Biochemist: Which surface of the target, a YopX domain-containing protein from Secundilactobacillus, does this 83-residue minibinder cover?

Target: MKLKFKAWDRQVNRMCDVTRLEFGHQGNVVGIAVDNYEKGYGLFKNGELESRFELLQYTGLNDIDGKEIYQGYILERRNGQRYIVDFARLDNGTDGYSTAFYLQPTTGSQTPVTFEHSDRIVGNVFDNVELVGTDKPQIKLMSRVKERLATHSAAKDSTKK

Starting binder: MKKKDFYLSIKPKNVPEEDKKIQREMVKAANRKAEENDLSAEQQMDLIYSLIENLAEVNSKYPDGGFILELDEDPEAIKKRQQ

Folding the sequences together gives this model.
Amino acid sequence: MKLKFKAWDRQVNRMCDVTRLEFGHQGNVVGIAVDNYEKGYGLFKNGELESRFELLQYTGLNDIDGKEIYQGYILERRNGQRYIVDFARLDNGTDGYSTAFYLQPTTGSQTPVTFEHSDRIVGNVFDNVELVGTDKPQIKLMSRVKERLATHSAAKDSTKK
Amino acid sequence: MKKKDFYLSIKPKNVPEEDKKIQREMVKAANRKAEENDLSAEQQMDLIYSLIENLAEVNSKYPDGGFILELDEDPEAIKKRQQ
Repeated sequence: MKLKFKAWDRQVNRMCDVTRLEFGHQGNVVGIAVDNYEKGYGLFKNGELESRFELLQYTGLNDIDGKEIYQGYILERRNGQRYIVDFARLDNGTDGYSTAFYLQPTTGSQTPVTFEHSDRIVGNVFDNVELVGTDKPQIKLMSRVKERLATHSAAKDSTKK
Repeated sequence: MKKKDFYLSIKPKNVPEEDKKIQREMVKAANRKAEENDLSAEQQMDLIYSLIENLAEVNSKYPDGGFILELDEDPEAIKKRQQ
């Protein structure tokens, strides 16, 4: 499989490599294992996993420096424009879904664009929120990412907006 | 270099043996389709979501068990990165 994941660990504010995902009885993630910890992770139940980890998918593309591009990454083009790598899973009307990666401009544009070979990773929206805020973004990528990961989650807390 | 960085497998719990075979064959078919057709990451995620949705429906038959779909990184890749 060409599928790869990273996870942002909210407890230690660190991007981690995902080494295992387990999908349980209702199609939810019930287990995750990550690198960059001294001890491995066992199987965990869904509730704590969604509140702690933001799962980020590999796009299958590398930047101009040969680095793997993941969801939530920030790319910069030669013209200085910056883009957030985002992911949509769209209901196709037959109880199925279509998956698409796209680049969301940080300048407030609503028009997504495709990747270019000259695109270079300059950060991610978790470590480098300032790269999004300096261009007065009209979107909150964190809300979209959180929405995709927090469906049916009891850990969603209205006081933590 | 052809690399399988991740493996897709299934872990049955309290499931009749005949039912284990059916789900194992579905997972094998998905892995073969991804390899033989050079599916993009997006297309492979669509296959995984389809398997997950199918398993959620199938698992309703097993009140104390069912199937867990697993996606695992190659253990050798993990060892190399941790060195």

Structural biologist: It covers the N-terminus, several strands and a neighbouring loop, mainly using its second helix and second strand. All structures and binding changes here are computed, not measured.

Biochemist: Each round mutates the baseline, the best binder so far. Is Gln44→Tyr + Arg81→Leu worse at binding?

Structural biologist: Yes, it is predicted to be worse. Originally, Gln44 hydrogen-bonds to the backbone of target Lys2, and Arg81 forms salt bridges with target Asp17 and Asp35. Leucine cannot supply that charge, but the variant has no reliable placement, so the cause is uncertain.

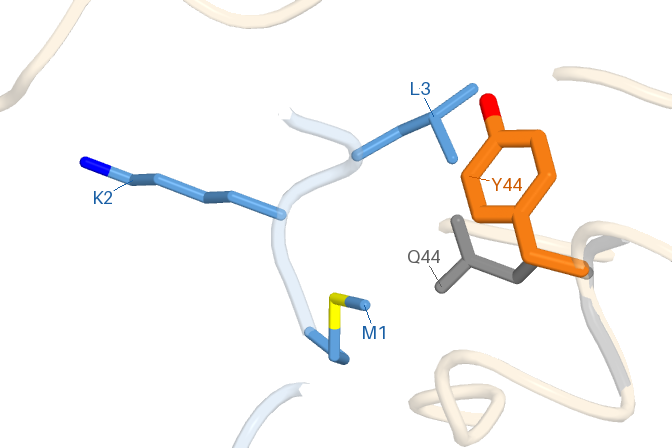
Gln44→Tyr, with the old side chain gray, the new one orange, and target Met1, Lys2 and Leu3 blue. Dashes in these pictures mark polar contacts in a single prediction; the discussion ignores those that don't recur across predictions.

Biochemist: Is Glu57→Lys + Asn59→Thr stronger or weaker?

Structural biologist: Stronger in the model, and it becomes the baseline. Thr59 keeps asparagine's contact with target His25 and adds a hydrogen bond to its backbone. The binder shifts, and its Ser60 and Gly65 backbones bond there too. Securing that loop probably helps, though Lys57 may contribute without any steady contact.

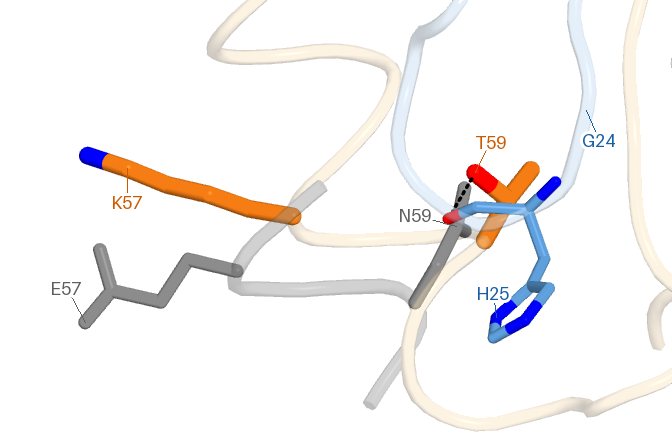
Asn59→Thr + Glu57→Lys, with target Gly24 and His25.

Biochemist: Where does Glu42→Ile + Met45→Val + Tyr62→Asn + Leu69→Asp stand?

Structural biologist: Far behind the baseline in predicted binding, with no dependable pose. Leu69 lies against target Phe23, where a charge is probably costly. Glu42 and Met45 both touch target Thr99, so their replacement may also matter.

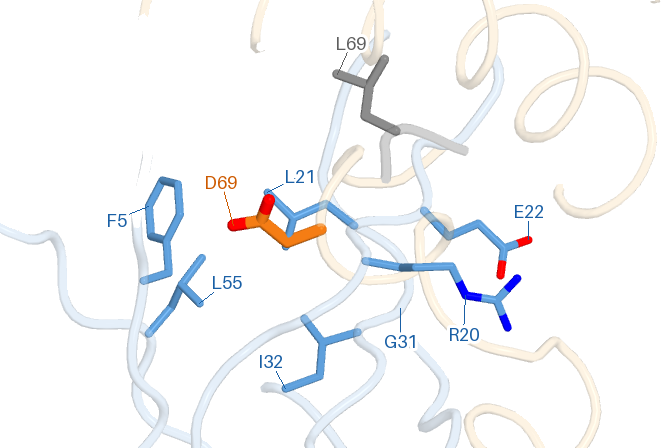
Leu69→Asp overlaid on the earlier pose, near target Phe5, Arg20, Leu21 and Glu22.

Biochemist: Which describes Gln44→His + Ile48→Phe, a stronger binder or a weaker one?

Structural biologist: A stronger one, by prediction, and both mutations carry forward. Ile48 touches only target Leu3, whereas Phe48 also reaches target Phe5 and Leu21, plausibly filling that hydrophobic patch better. His44 settles against target Lys2, which glutamine only grazes, so either could be responsible.

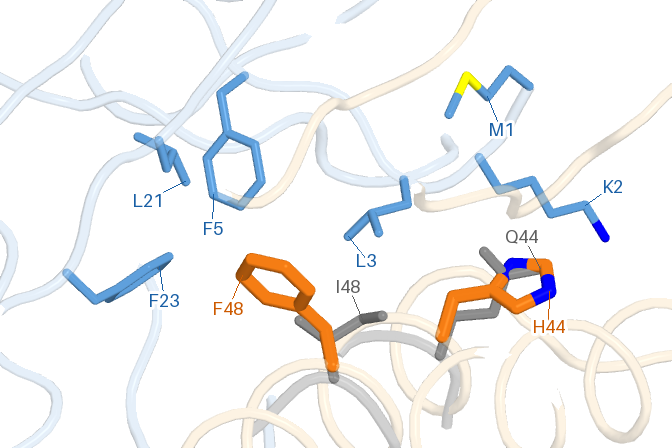
Ile48→Phe + Gln44→His, with target Lys2, Leu3, Phe5 and Leu21.

Biochemist: Is Tyr62→Gln + Pro63→Gly a gain or a loss?

Structural biologist: A predicted loss. Position 62 gives up a glancing contact with target His25. Gly63 keeps proline's backbone bond to that residue, but binder Thr59 loses its own hydrogen bond there. A more flexible binder loop may be the reason.

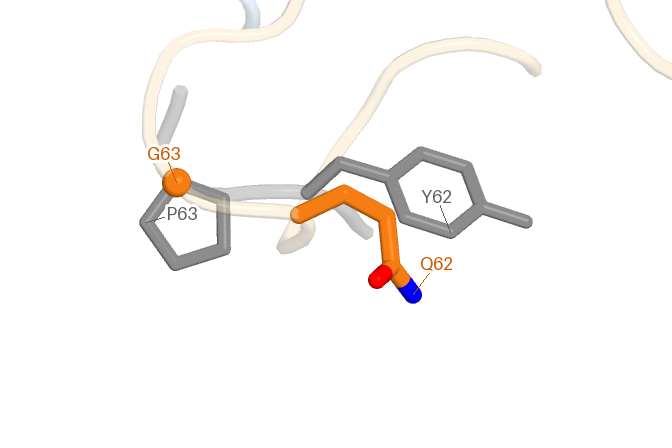
Pro63→Gly + Tyr62→Gln, with the old binder overlaid on the new pose.

Biochemist: Does Ser40→Thr + Gln43→Glu bind worse?

Structural biologist: No, the predictions are comparable, and the baseline stays. Neither position steadily touches the target before or after. A salt bridge appears between binder Glu53 and target Arg89, without evident benefit.

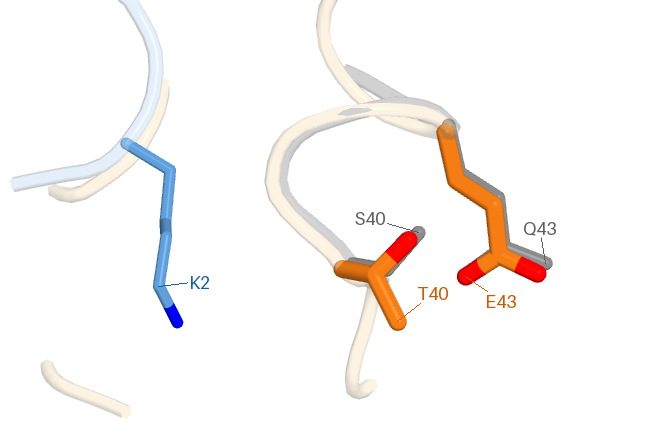
Ser40→Thr + Gln43→Glu, with target Lys2.

Biochemist: Is Lys4→Glu + Ser9→Ala + Asn37→Leu + Ser50→Gly stronger or weaker?

Structural biologist: Stronger, as modelled, so all four join the baseline. None of the new residues holds a target contact. Elsewhere, binder Tyr49, Ala56 and Leu69 gain packing against target Gln57, Gln26 and Leu21 respectively, while some N-terminal contacts go. The effect may be indirect; the contacts don't settle it.

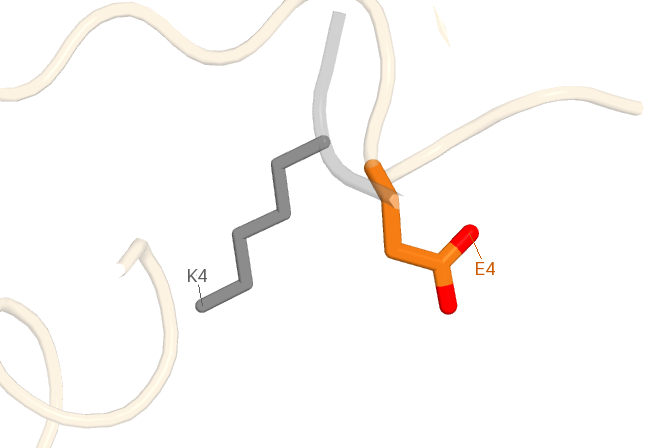
Lys4→Glu, with no target residue near enough to draw.

Biochemist: Where does Phe6→Met + Asp46→Met stand?

Structural biologist: Behind the baseline, by prediction. Phe6 rests on target Met1, while Asp46 touches target Ser98 and hydrogen-bonds to target Thr99 at both backbone and side chain. Neither methionine keeps those contacts. A short hydrogen-bond acceptor seems to suit position 46.

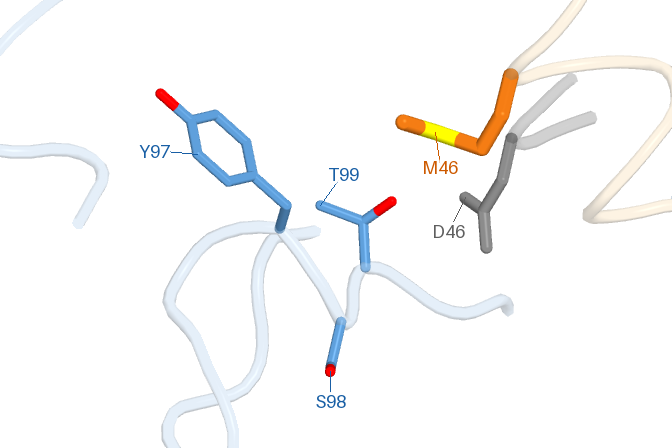
Asp46→Met, with target Tyr97, Ser98 and Thr99.

Biochemist: Does Ile68→Asn + Leu71→Gly make a stronger binder or a weaker one?

Structural biologist: A far weaker one in the model, which cannot place it with confidence. In the baseline, Ile68 lies across target Arg20 and Glu22, and Leu71 nestles among target Leu3, Phe5, Val18 and Leu21. Glycine would presumably leave that hydrophobic pocket empty.

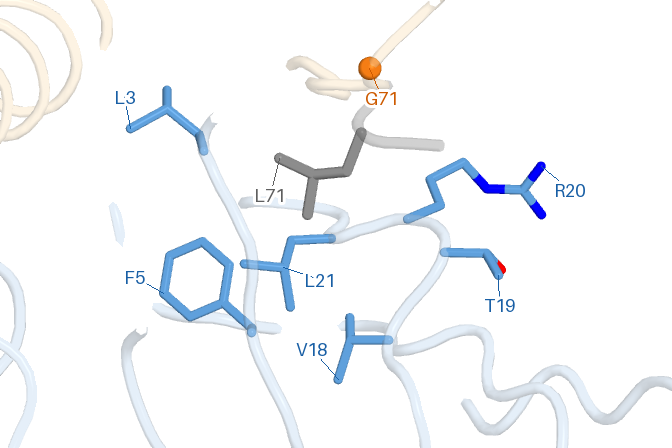
Leu71→Gly, with target Leu3, Phe5, Val18 and Leu21.

Biochemist: Is Tyr49→Pro + Thr59→Pro a gain or a loss?

Structural biologist: A large predicted loss. Tyr49 hydrogen-bonds to target Gln57 and leans on target Arg89; proline does neither. Pro59 still touches target His25 but lacks threonine's hydrogen bond. Both sit in the second helix, which prolines probably distort.

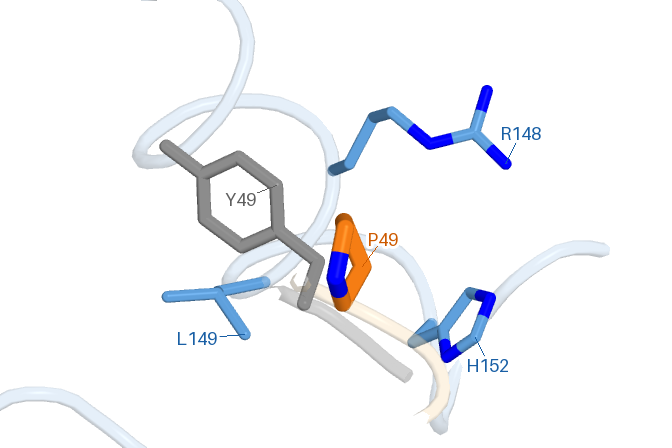
Tyr49→Pro, with the old binder overlaid on the new pose, near target Arg148, Leu149 and His152.

Biochemist: Is Tyr49→Glu + Ile52→Tyr worse at binding?

Structural biologist: Yes, far worse, as computed. Glu49 trades tyrosine's contacts for salt bridges with target Arg144 and Arg148. Tyr52 keeps isoleucine's contact with target Phe23 and adds target Gly27 and Leu149. But binder Met45 and Asp46 lose contacts around target Thr99, which the additions apparently cannot offset.

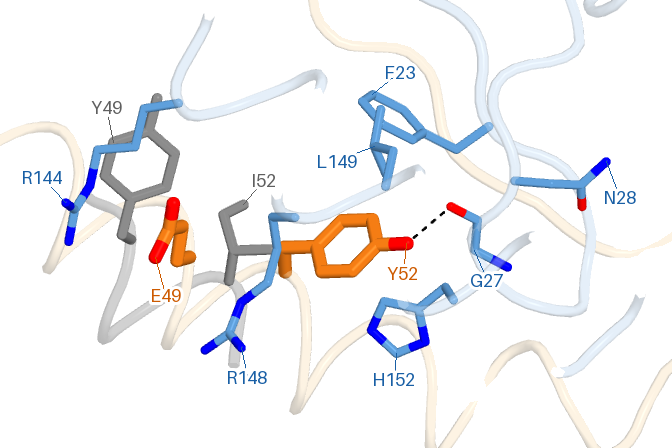
Tyr49→Glu + Ile52→Tyr, with target Phe23, Gly27, Arg144 and Arg148.

Biochemist: Is Asp5→Ile + Gly65→Gln stronger or weaker?

Structural biologist: Much weaker, by prediction. Position 5 only brushes the target either way, and Gln65 keeps the backbone bond to target His25. Binder Leu69 and Leu71 lose some packing. The loop may need glycine's backbone freedom, but the contacts hardly explain so large a drop.

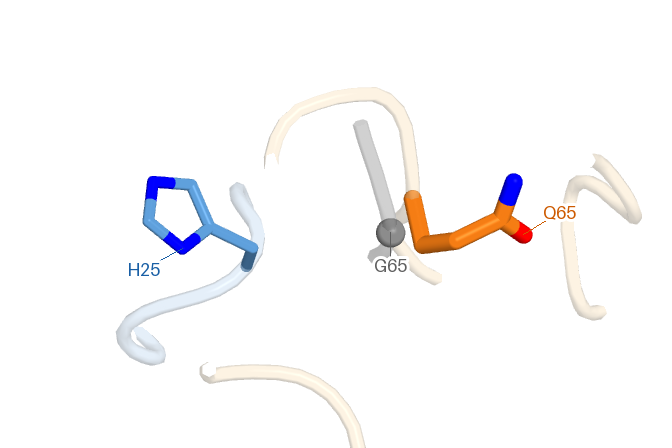
Gly65→Gln, with target His25.

Biochemist: Where does Asp5→Trp + Tyr49→Ser stand?

Structural biologist: Behind the baseline in the model. Trp5, like aspartate, only skims the target. The binder shifts, position 49 leaves target Gln57 and Arg89 for Arg148, and contacts around target Thr99 again fall away. Tyrosine may help keep this helix seated.

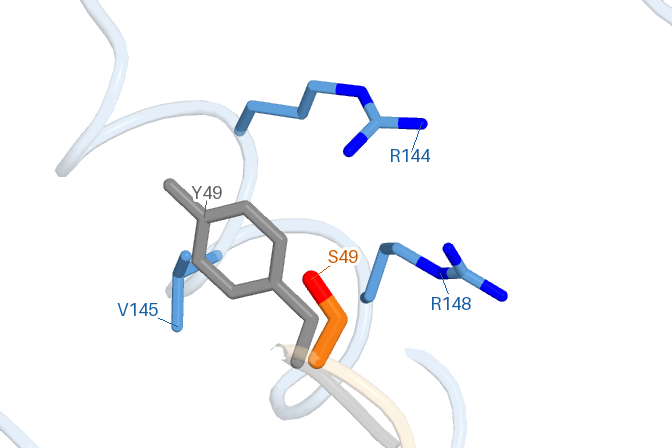
Tyr49→Ser, with the old binder overlaid on the new pose, near target Arg144, Val145 and Arg148.

Biochemist: Which describes Lys13→Gln + Ala56→Tyr + Thr59→His + Glu70→Asp, stronger or weaker?

Structural biologist: Far weaker, as predicted. Gln13 removes a like charge near target Lys45, Tyr56 covers more of the target loop than alanine, and Asp70 keeps the salt bridge to target Arg20 but not the packing. Binder positions 59 and 60 lose their hydrogen bonds to target His25, which may outweigh any benefit.

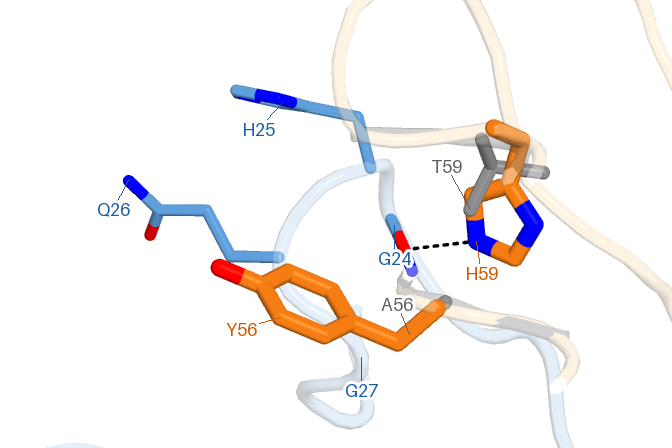
Ala56→Tyr + Thr59→His, with the old binder overlaid on the new pose, near target Gly24 to Gly27.

Biochemist: Is Glu42→Lys + Phe48→Tyr + Ala56→Tyr + Tyr62→Glu a gain or a loss?

Structural biologist: A large computed loss, with no trustworthy pose to explain it. Lysine cannot accept the hydrogen bond Glu42 takes from the backbone of target Phe101, and Tyr48 would bring a hydroxyl toward nonpolar target Leu3 and Phe5. The other mutations could disturb contacts with target Gln26 and His25.

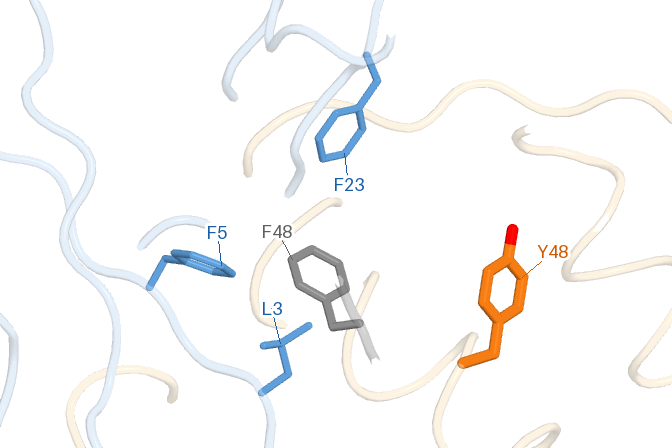
Phe48→Tyr overlaid on the earlier pose, with target Leu3, Phe5 and Phe23.

Biochemist: Which design is best overall?

Structural biologist: The one carrying Lys4→Glu + Ser9→Ala + Asn37→Leu + Gln44→His + Ile48→Phe + Ser50→Gly + Glu57→Lys + Asn59→Thr. It is predicted to bind far better than the start, through a confidently modelled interface.

Final binder: MKKEDFYLAIKPKNVPEEDKKIQREMVKAANRKAEELDLSAEQHMDLFYGLIENLAKVTSKYPDGGFILELDEDPEAIKKRQQ

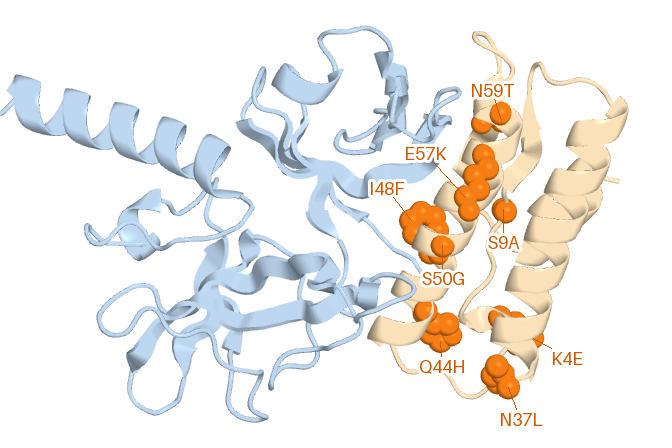
The final complex, with the target pale blue, the binder pale orange and the changed side chains as orange spheres.

Biochemist: What does this target want from a binder?

Structural biologist: The mutations come in groups, so individual preferences are inferred. The predictions favor hydrophobic binder residues, Phe48, Ile52, Leu69 and Leu71, over target Leu3, Phe5, Leu21 and Phe23, with the second strand pairing backbone to backbone. They favor acceptors at binder positions 42 and 46 for target Phe101 and Thr99, tyrosine at 49 for target Gln57 and Arg89, and a small hydrogen-bonding threonine at 59 for target His25. They disfavor polar groups or cavities in the hydrophobic patch, prolines in the second helix, and new contacts gained at the expense of those hydrogen bonds.